# Reading a minibinder interface on GTP cyclohydrolase 1

A phenylalanine projects from a helix of bacterial GTP cyclohydrolase 1, beside a beta strand and a scattering of charged side chains. This surface is the target for a 63-residue minibinder. Structures and outcomes alike are computed rather than measured, with each change in binding reflecting how a structure prediction model rates that variant's interface.

Target sequence: MFDQHKIEKAVRLILEAIGENPEREGLKGTPARVARMYEEIFSGLQEDPEEHLQKIFSEEHEEMVIVKDIPLYSICEHHLLPFYGKAHVAYIPRKGKVTGLSKLARVVEGFAKRPQLQERLTSQIADTIMRRLNPIGVLVVIEAEHMCMTFRGVKKPGSKTVTSAVRGLFRKNVATRAEAFSLIKGQA

Starting binder: MKLINDIYMVVPAEELDDALRRLEANGREYNIVKPSQINPLIYEAFFKDSPPGVAYIAARVKQ

Computed backbone of the complex, before any changes:
């Protein structure tokens, strides 16, 4: 259960420990603002993202389905600093079983709103889709910049981390993977 | 056949040692790689426009 009062106390202690005055005008409200922010950005801890895939439709179409450029914002569990970028999700339906495109984005968001490792987040999304849709294959790619590198790099552009999780046919078939990557970036 | 690695990174060269320490702390095996050693599909899609002065890392979960 989320405990706002505990977070406020912790933030005040952090301010004191770094040598600031938590009572100065600019910082008086900071503990409460951080607590409210943490409730929002860690709201994925209060839900099961798999539940977004309860509604499954049957269509006569078994072509690859791709949702690309899903906005991704998460918090790296190492330093509690943000990483952000895009998630791309592809699957090949089995027996025409598909879900709404917005549902895939909600699964991504639900896992992302937690203290995370990018590679774990990538795998959690892929595994959830495999369980709920039972597709012929899944490919999930996350590309993100980590603030722990950018912040320490003094506005140095160019850091990027790419993780992928492939399941089923995408794992076994190079041509299928190549098609998915081509569609994600629009290069053919 | 070359399989897709779990983790590819590009970092500014001066941040390389810190990136490697974080990978090791999280139980990852890694190699510092040249662009030619990266899966061509991944490189073309995500790394071809990287600025100069960067290093590339391919990493895997040990377990």
């Amino acid at each position: 259960m989320f405990d706002q009062h505990k977070i406020e106390k912790a933030v005040r202690l952090i301010l004191e420990a770094i040598g600031e005055n938590p009572e100065r005008e600019g910082l008086k409200g900071t503990p409460a603002r951080v607590a409210r922010m943490y409730e929002e950005i860690f709201s994925g801890l209060q839900e099961d993202p798999e539940e977004h895939l309860q509604k499954i439709f049957s269509e006569e179409h078994e072509e690859m389905v791709i949702v690309k450029d899903i906005p991704l914002y998460s918090i790296c569990e190492h330093h509690l600093l943000p990483f952000y970028g895009k998630a791309h999700v592809a699957y090949i339906p089995r027996k025409g079983k598909v879900t709404g495109l917005s549902k895939l984005a909600r699964v991504v968001e639900g896992f992302a709103k937690r203290p995370q490792l990018q590679e774990r987040l990538t795998s959690q999304i892929a595994d959830t889709i495999m369980r709920r849709l039972n597709p012929i294959g899944v490919l999930v790619v996350i590309e993100a910049e980590h603030m722990c590198m950018t912040f320490r790099g003094v506005k140095k552009p160019g850091s990027k981390t790419v993780t992928s999780a492939v399941r089923g046919l995408f794992r076994k078939n190079v041509a299928t993977r190549a098609e998915a990557f081509s569609l994600i970036k629009g290069q053919a | 056949m070359k399989l897709i690695n779990d983790i590819y990174m590009v970092v500014p060269a001066e941040e390389l040692d810190d990136a490697l320490r974080r990978l090791e702390a999280n139980g990852r095996e890694y190699n510092i790689v040249k662009p030619s050693q990266i899966n061509p599909l991944i490189y073309e899609a995500f790394f071809k426009d990287s600025p100069p002065g960067v290093a590339y890392i391919a990493a895997r979960v040990k377990q």

Mutations are always in the binder, and residues belong to the binder unless marked as the target's.

## Step 1: I4G, I7M, R22E, V61R

Loop residue I4 rests against target V166, R177 and F181, and strand residue I7 against target E119 and T163. In the first helix, R22 touches target M149 near the like-charged target R152, while V61, on the third strand, has no lasting contact. Computed binding goes up sharply, making this variant the current lead.

G4 forms a backbone hydrogen bond with target V166, M7 adds target T161, E22 forms a salt bridge with target R152, and R61 reaches target L117 and E119. Turning repulsion into attraction plausibly helps, though no mutation is isolated.

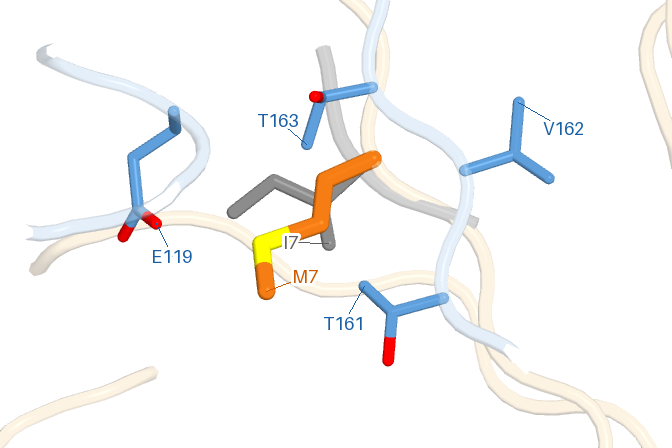
I7M beside target E119, T161 and T163, with the old side chain gray, the new one orange and target residues blue. These views use one predicted model apiece and draw its polar contacts as dashes; the text counts only contacts that most of the models share.

## Step 2: N5S, E22W, R28T, F47W

N5 hydrogen-bonds to target R167, E22 and second-strand R28 pair with target R152 and E119 respectively, and F47, in the second helix, touches target V162. The variant is far less likely to bind, by the model.

W22 lies against target H146, C148 and M149, and W47 still meets target V162. However, the old polar links at positions 5, 22 and 28 disappear, and added bulk apparently cannot replace them.

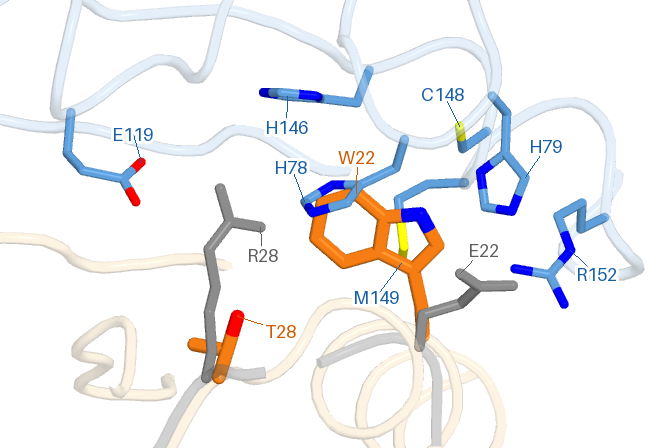
E22W and R28T among target E119, H146, C148, M149 and R152.

## Step 3: D6Q, R61H

On the first strand, D6 pairs backbone to backbone with target S164; R61 leans on target L117 and E119. These mutations are predicted to be deleterious.

H61 gains a hydrogen bond to target H78, but Q6 only grazes the target strand, and G4 and N5 lose their hydrogen bonds. Fraying at this end of the strand is a likely cost.

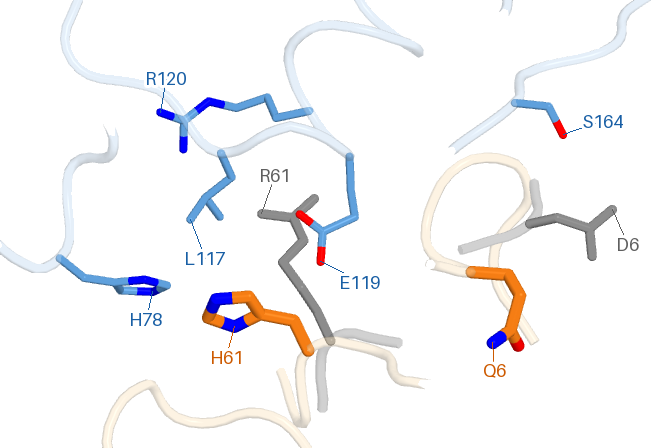
R61H and D6Q with target H78, L117, E119 and S164.

## Step 4: M9F, E14R, E15D, F47Y

Strand residue M9 contacts target M149 and T161. In the first helix, E14 pairs with target K156 and E15 lies along target V154 and K156, while F47 meets target V162. Computed binding drops steeply.

F9 keeps the same partners and Y47 adds hydrogen bonds to the target backbone, but R14 loses the salt bridge and the shorter D15 scarcely reaches. A looser hold around target K156 may be responsible.

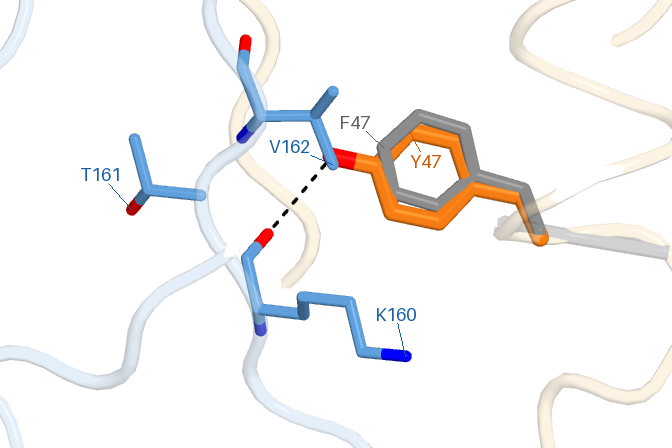
F47Y next to target K160, T161 and V162.

## Step 5: N26T, I42Y, F46S, F47L

N26, in the first helix, hydrogen-bonds to target H78. In the second helix, I42 touches target F181, F47 touches target V162, and F46 nestles among target H88, V141, E143, V162, F181 and I184. The set is predicted to be strongly deleterious.

The model cannot place this binder reliably, so there are no new contacts to read. Removing aromatic rings from a largely nonpolar patch is a reasonable suspect.

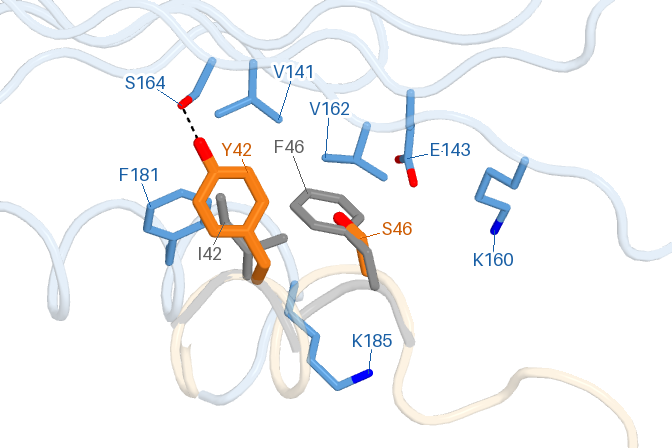
F46S and I42Y with target V141, E143, V162 and F181.

## Step 6: Y8Q, D18T

The strand backbone at Y8 pairs with target V162, and helix residue D18 just brushes target G153 and V154. By the model, this variant is less likely to bind.

Q8 retains the pairing and T18 stays peripheral, yet positions 4 to 6 lose their hydrogen bonds to the target. The tyrosine may support the strand's position indirectly.

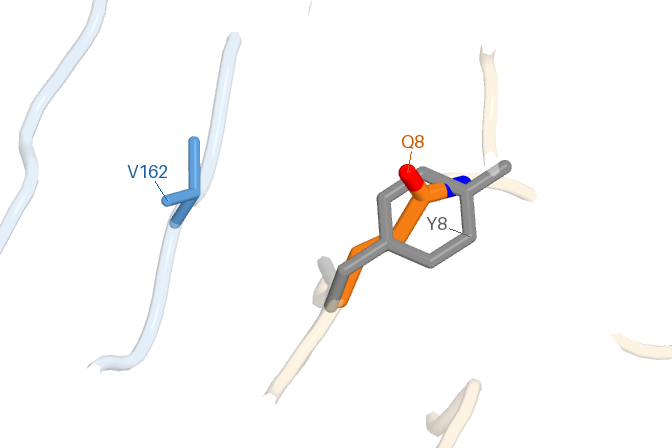
Y8Q opposite target V162.

## Step 7: V10D, E15W

Strand residue V10 meets target K160 through both packing and backbone pairing, and E15 rests on target V154 and K156. Computed binding goes down.

D10 adds hydrogen bonds but gives up the packing, while W15 keeps the same neighbors. Aspartate is a poorer strand former than valine and costly to shield from water, which could explain the decline.

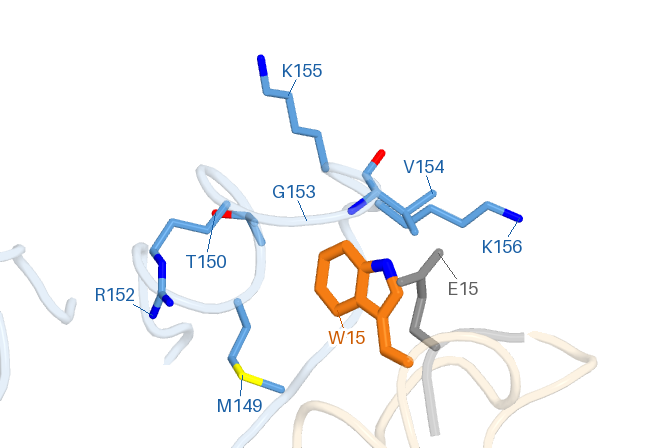
E15W near target V154 and K156.

## Step 8: D18N, R61P

D18 sits at the fringe of the interface, and R61 contacts target L117 and E119 close to the positive target R120. The pair is predicted to be neutral, and the current lead stays.

N18 remains marginal and P61 still touches target E119, suggesting that neither original side chain is essential.

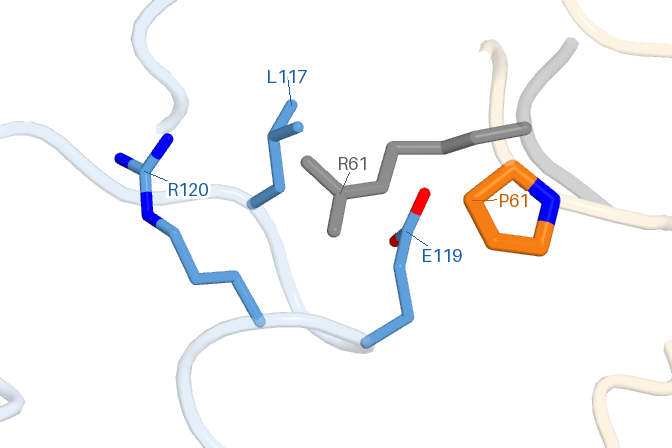
R61P beside target L117, E119 and R120.

## Step 9: R28Y, L41D

R28 forms a salt bridge with target E119, and L41, in the second helix, lies against target R177, A178 and F181. This variant is more likely to bind, by the model, and becomes the current lead.

Y28 hydrogen-bonds to target E119 and packs against both it and target H78. D41 pairs with target R177 while still touching target A178 and F181. Each seems to combine packing with a suitable polar partner, though their shares cannot be separated.

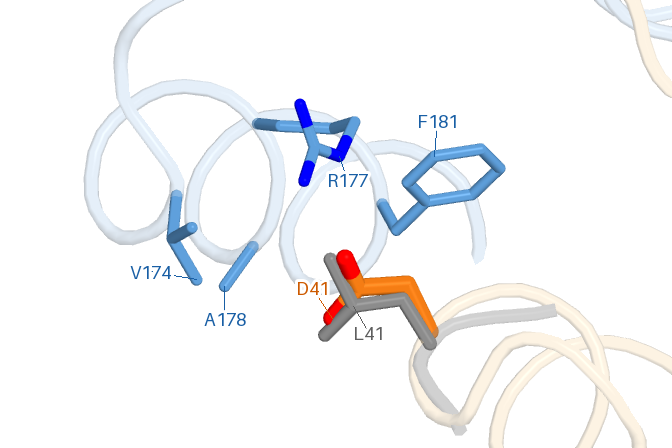
L41D with target R177, A178 and F181.

## Step 10: G4D, M7E

G4 bonds to the backbone of target V166, and M7 spans target E119, T161 and T163. Together, the mutations lower computed binding.

D4 keeps its backbone bond and gains a salt bridge with target R171, whereas E7 loses packing and brings negative charge near target E119. That repulsion looks like the more probable cause.

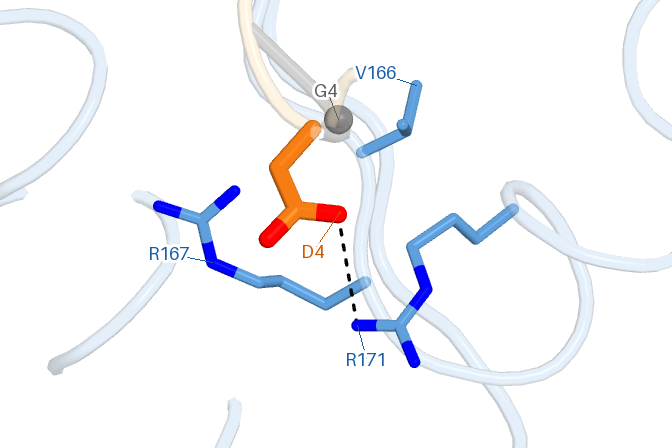
G4D near target V166, R167 and R171.

## Step 11: G4I, N5W

G4 and N5 tie the opening loop to target V166 and R167 through hydrogen bonds. Replacing both is predicted to be deleterious.

Neither new residue holds a stable contact, and D6 loses its pairing with target S164. Isoleucine did contact the target in the starting design, so the trouble may be the tryptophan or the combined bulk.

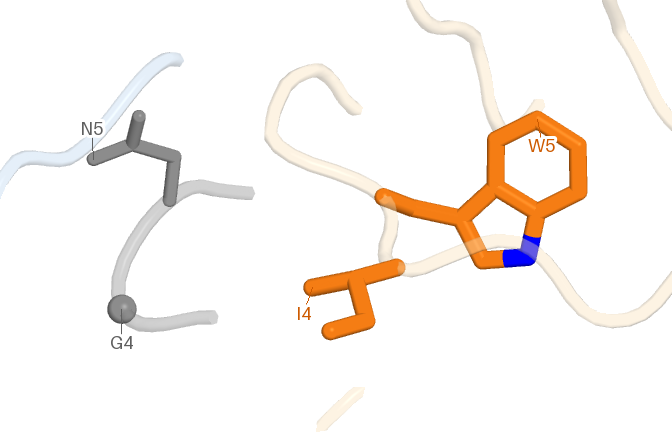
G4I and N5W, with the old binder laid onto the new pose and no target residue close enough to draw.

## Step 12: V10I, P12L, E22A, F46D

V10 pairs with target K160, P12 skims target G158 and S159, E22 bridges to target R152, and F46 fills the patch around target V141 and F181. The model finds binding much less likely.

I10 behaves like valine and L12 stays marginal, but A22 loses the salt bridge. D46 pairs with target K160 yet abandons most of the ring's packing and approaches the negative target E143, probably a poor exchange.

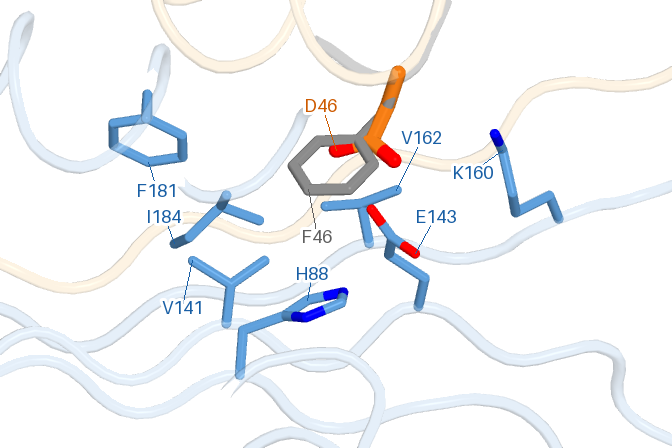
F46D among target H88, V141, E143, K160 and F181.

## Step 13: L3S, D6A

Loop residue L3 hardly reaches target R171, and D6 pairs with target S164. Computed binding is essentially unchanged, and neither mutation is kept.

S3 is similarly peripheral, and A6 preserves the pairing. Alongside step 3, this suggests that backbone placement matters more at position 6 than charge does.

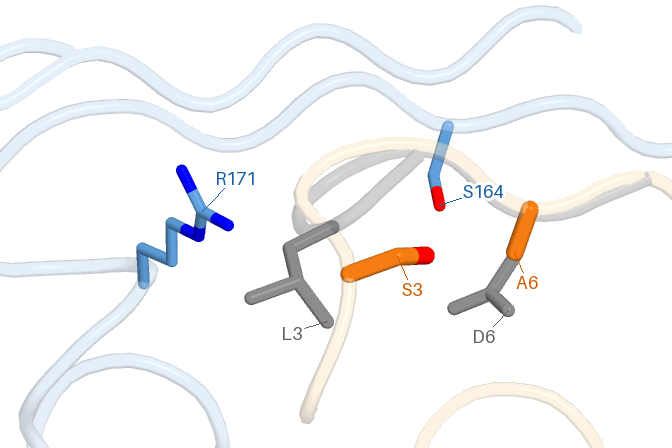
D6A and L3S with target S164 and R171.

## Step 14: N5R, F46L, F47R, K48E

N5 bonds to target R167, F46 and F47 cover the area around target V162, and loop residue K48 has no regular partner. The predicted effect is severely deleterious.

R5 loses the hydrogen bond, L46 keeps only target V162, R47 disengages, and E48 bonds to target K160 but sits near the like-charged target E143. D41 also loses its salt bridge. Reduced packing and mismatched charges probably add up.

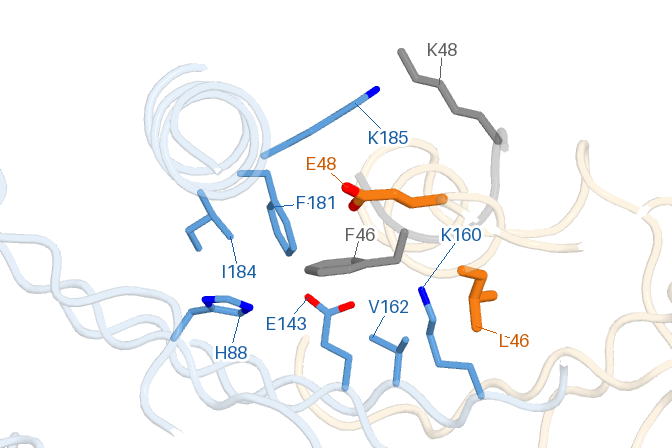
F46L and K48E near target E143, K160, V162 and F181.

## Step 15: Y28K, F46L

Y28 contacts target H78 and E119, while F46 reaches from target H88 across to target F181 and K185. Computed binding falls.

K28 forms a salt bridge with target E119, as arginine did earlier. L46 keeps the backbone bond to target K160 but packs only against target V162. Both rings are gone, and nonpolar character alone appears insufficient at position 46.

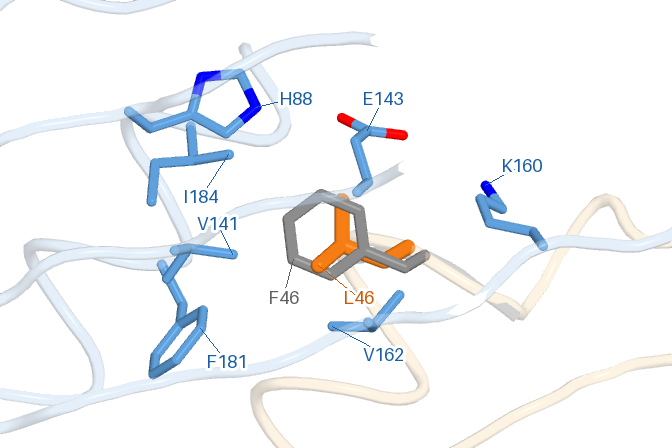
F46L with target H88, V141, V162 and F181.

## Step 16: L3E, N5D

L3 lies at the edge of target R171, and N5 hydrogen-bonds to target R167. The mutations are predicted to be beneficial, and both enter the current lead.

E3 forms a salt bridge with target R171. D5 forms another with target R167, touches target S164 and A165, and bonds to the backbone of target V166, which G4 releases. Matching these arginines with acids is the likely gain.

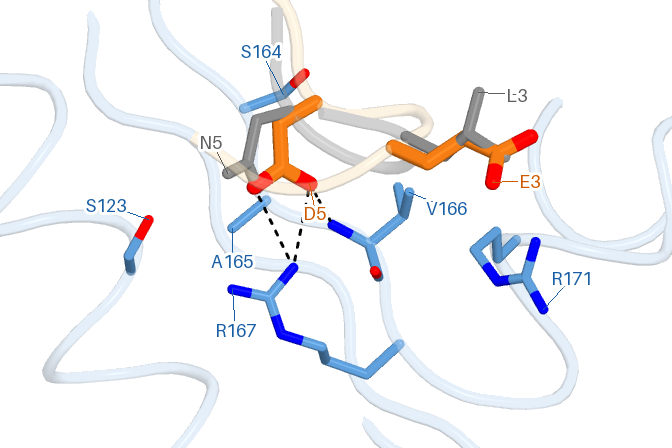
N5D and L3E beside target S164, V166, R167 and R171.

## What the predictions favor

The best design overall carries L3E, I4G, N5D, I7M, R22E, R28Y, L41D and V61R, and is predicted to be far more likely to bind than the start.

Final binder: MKEGDDMYMVVPAEELDDALRELEANGYEYNIVKPSQINPDIYEAFFKDSPPGVAYIAARRKQ

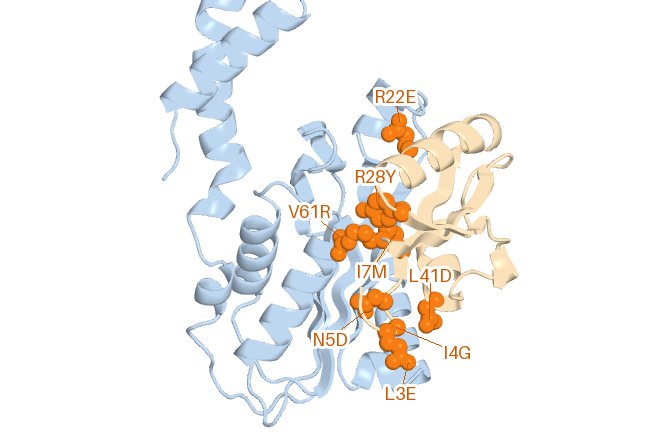
The whole final complex, with the target pale blue, the binder pale orange and side chains that differ from the start as orange spheres.

The predictions favor a binder strand whose positions 6, 8 and 10 pair with the backbone of target S164, V162 and K160, with an uncharged side chain such as methionine at 7. Beside it, they favor phenylalanine at 46 on the patch around target V141, V162 and F181, flanked by nonpolar I42 and F47. Every variant replacing F46 or F47 has lower computed binding, although each also carries other mutations.

Around this core, the model prefers acids at 3, 5, 14, 22 and 41, facing target R171, R167, K156, R152 and R177 respectively, and tyrosine at 28 between target H78 and E119. Positions 18 and 61 appear more tolerant. The predictions argue against smaller side chains at 46, negative charge beside target E119 or E143, combined bulk at 4 and 5, and changes that loosen the strand pairing.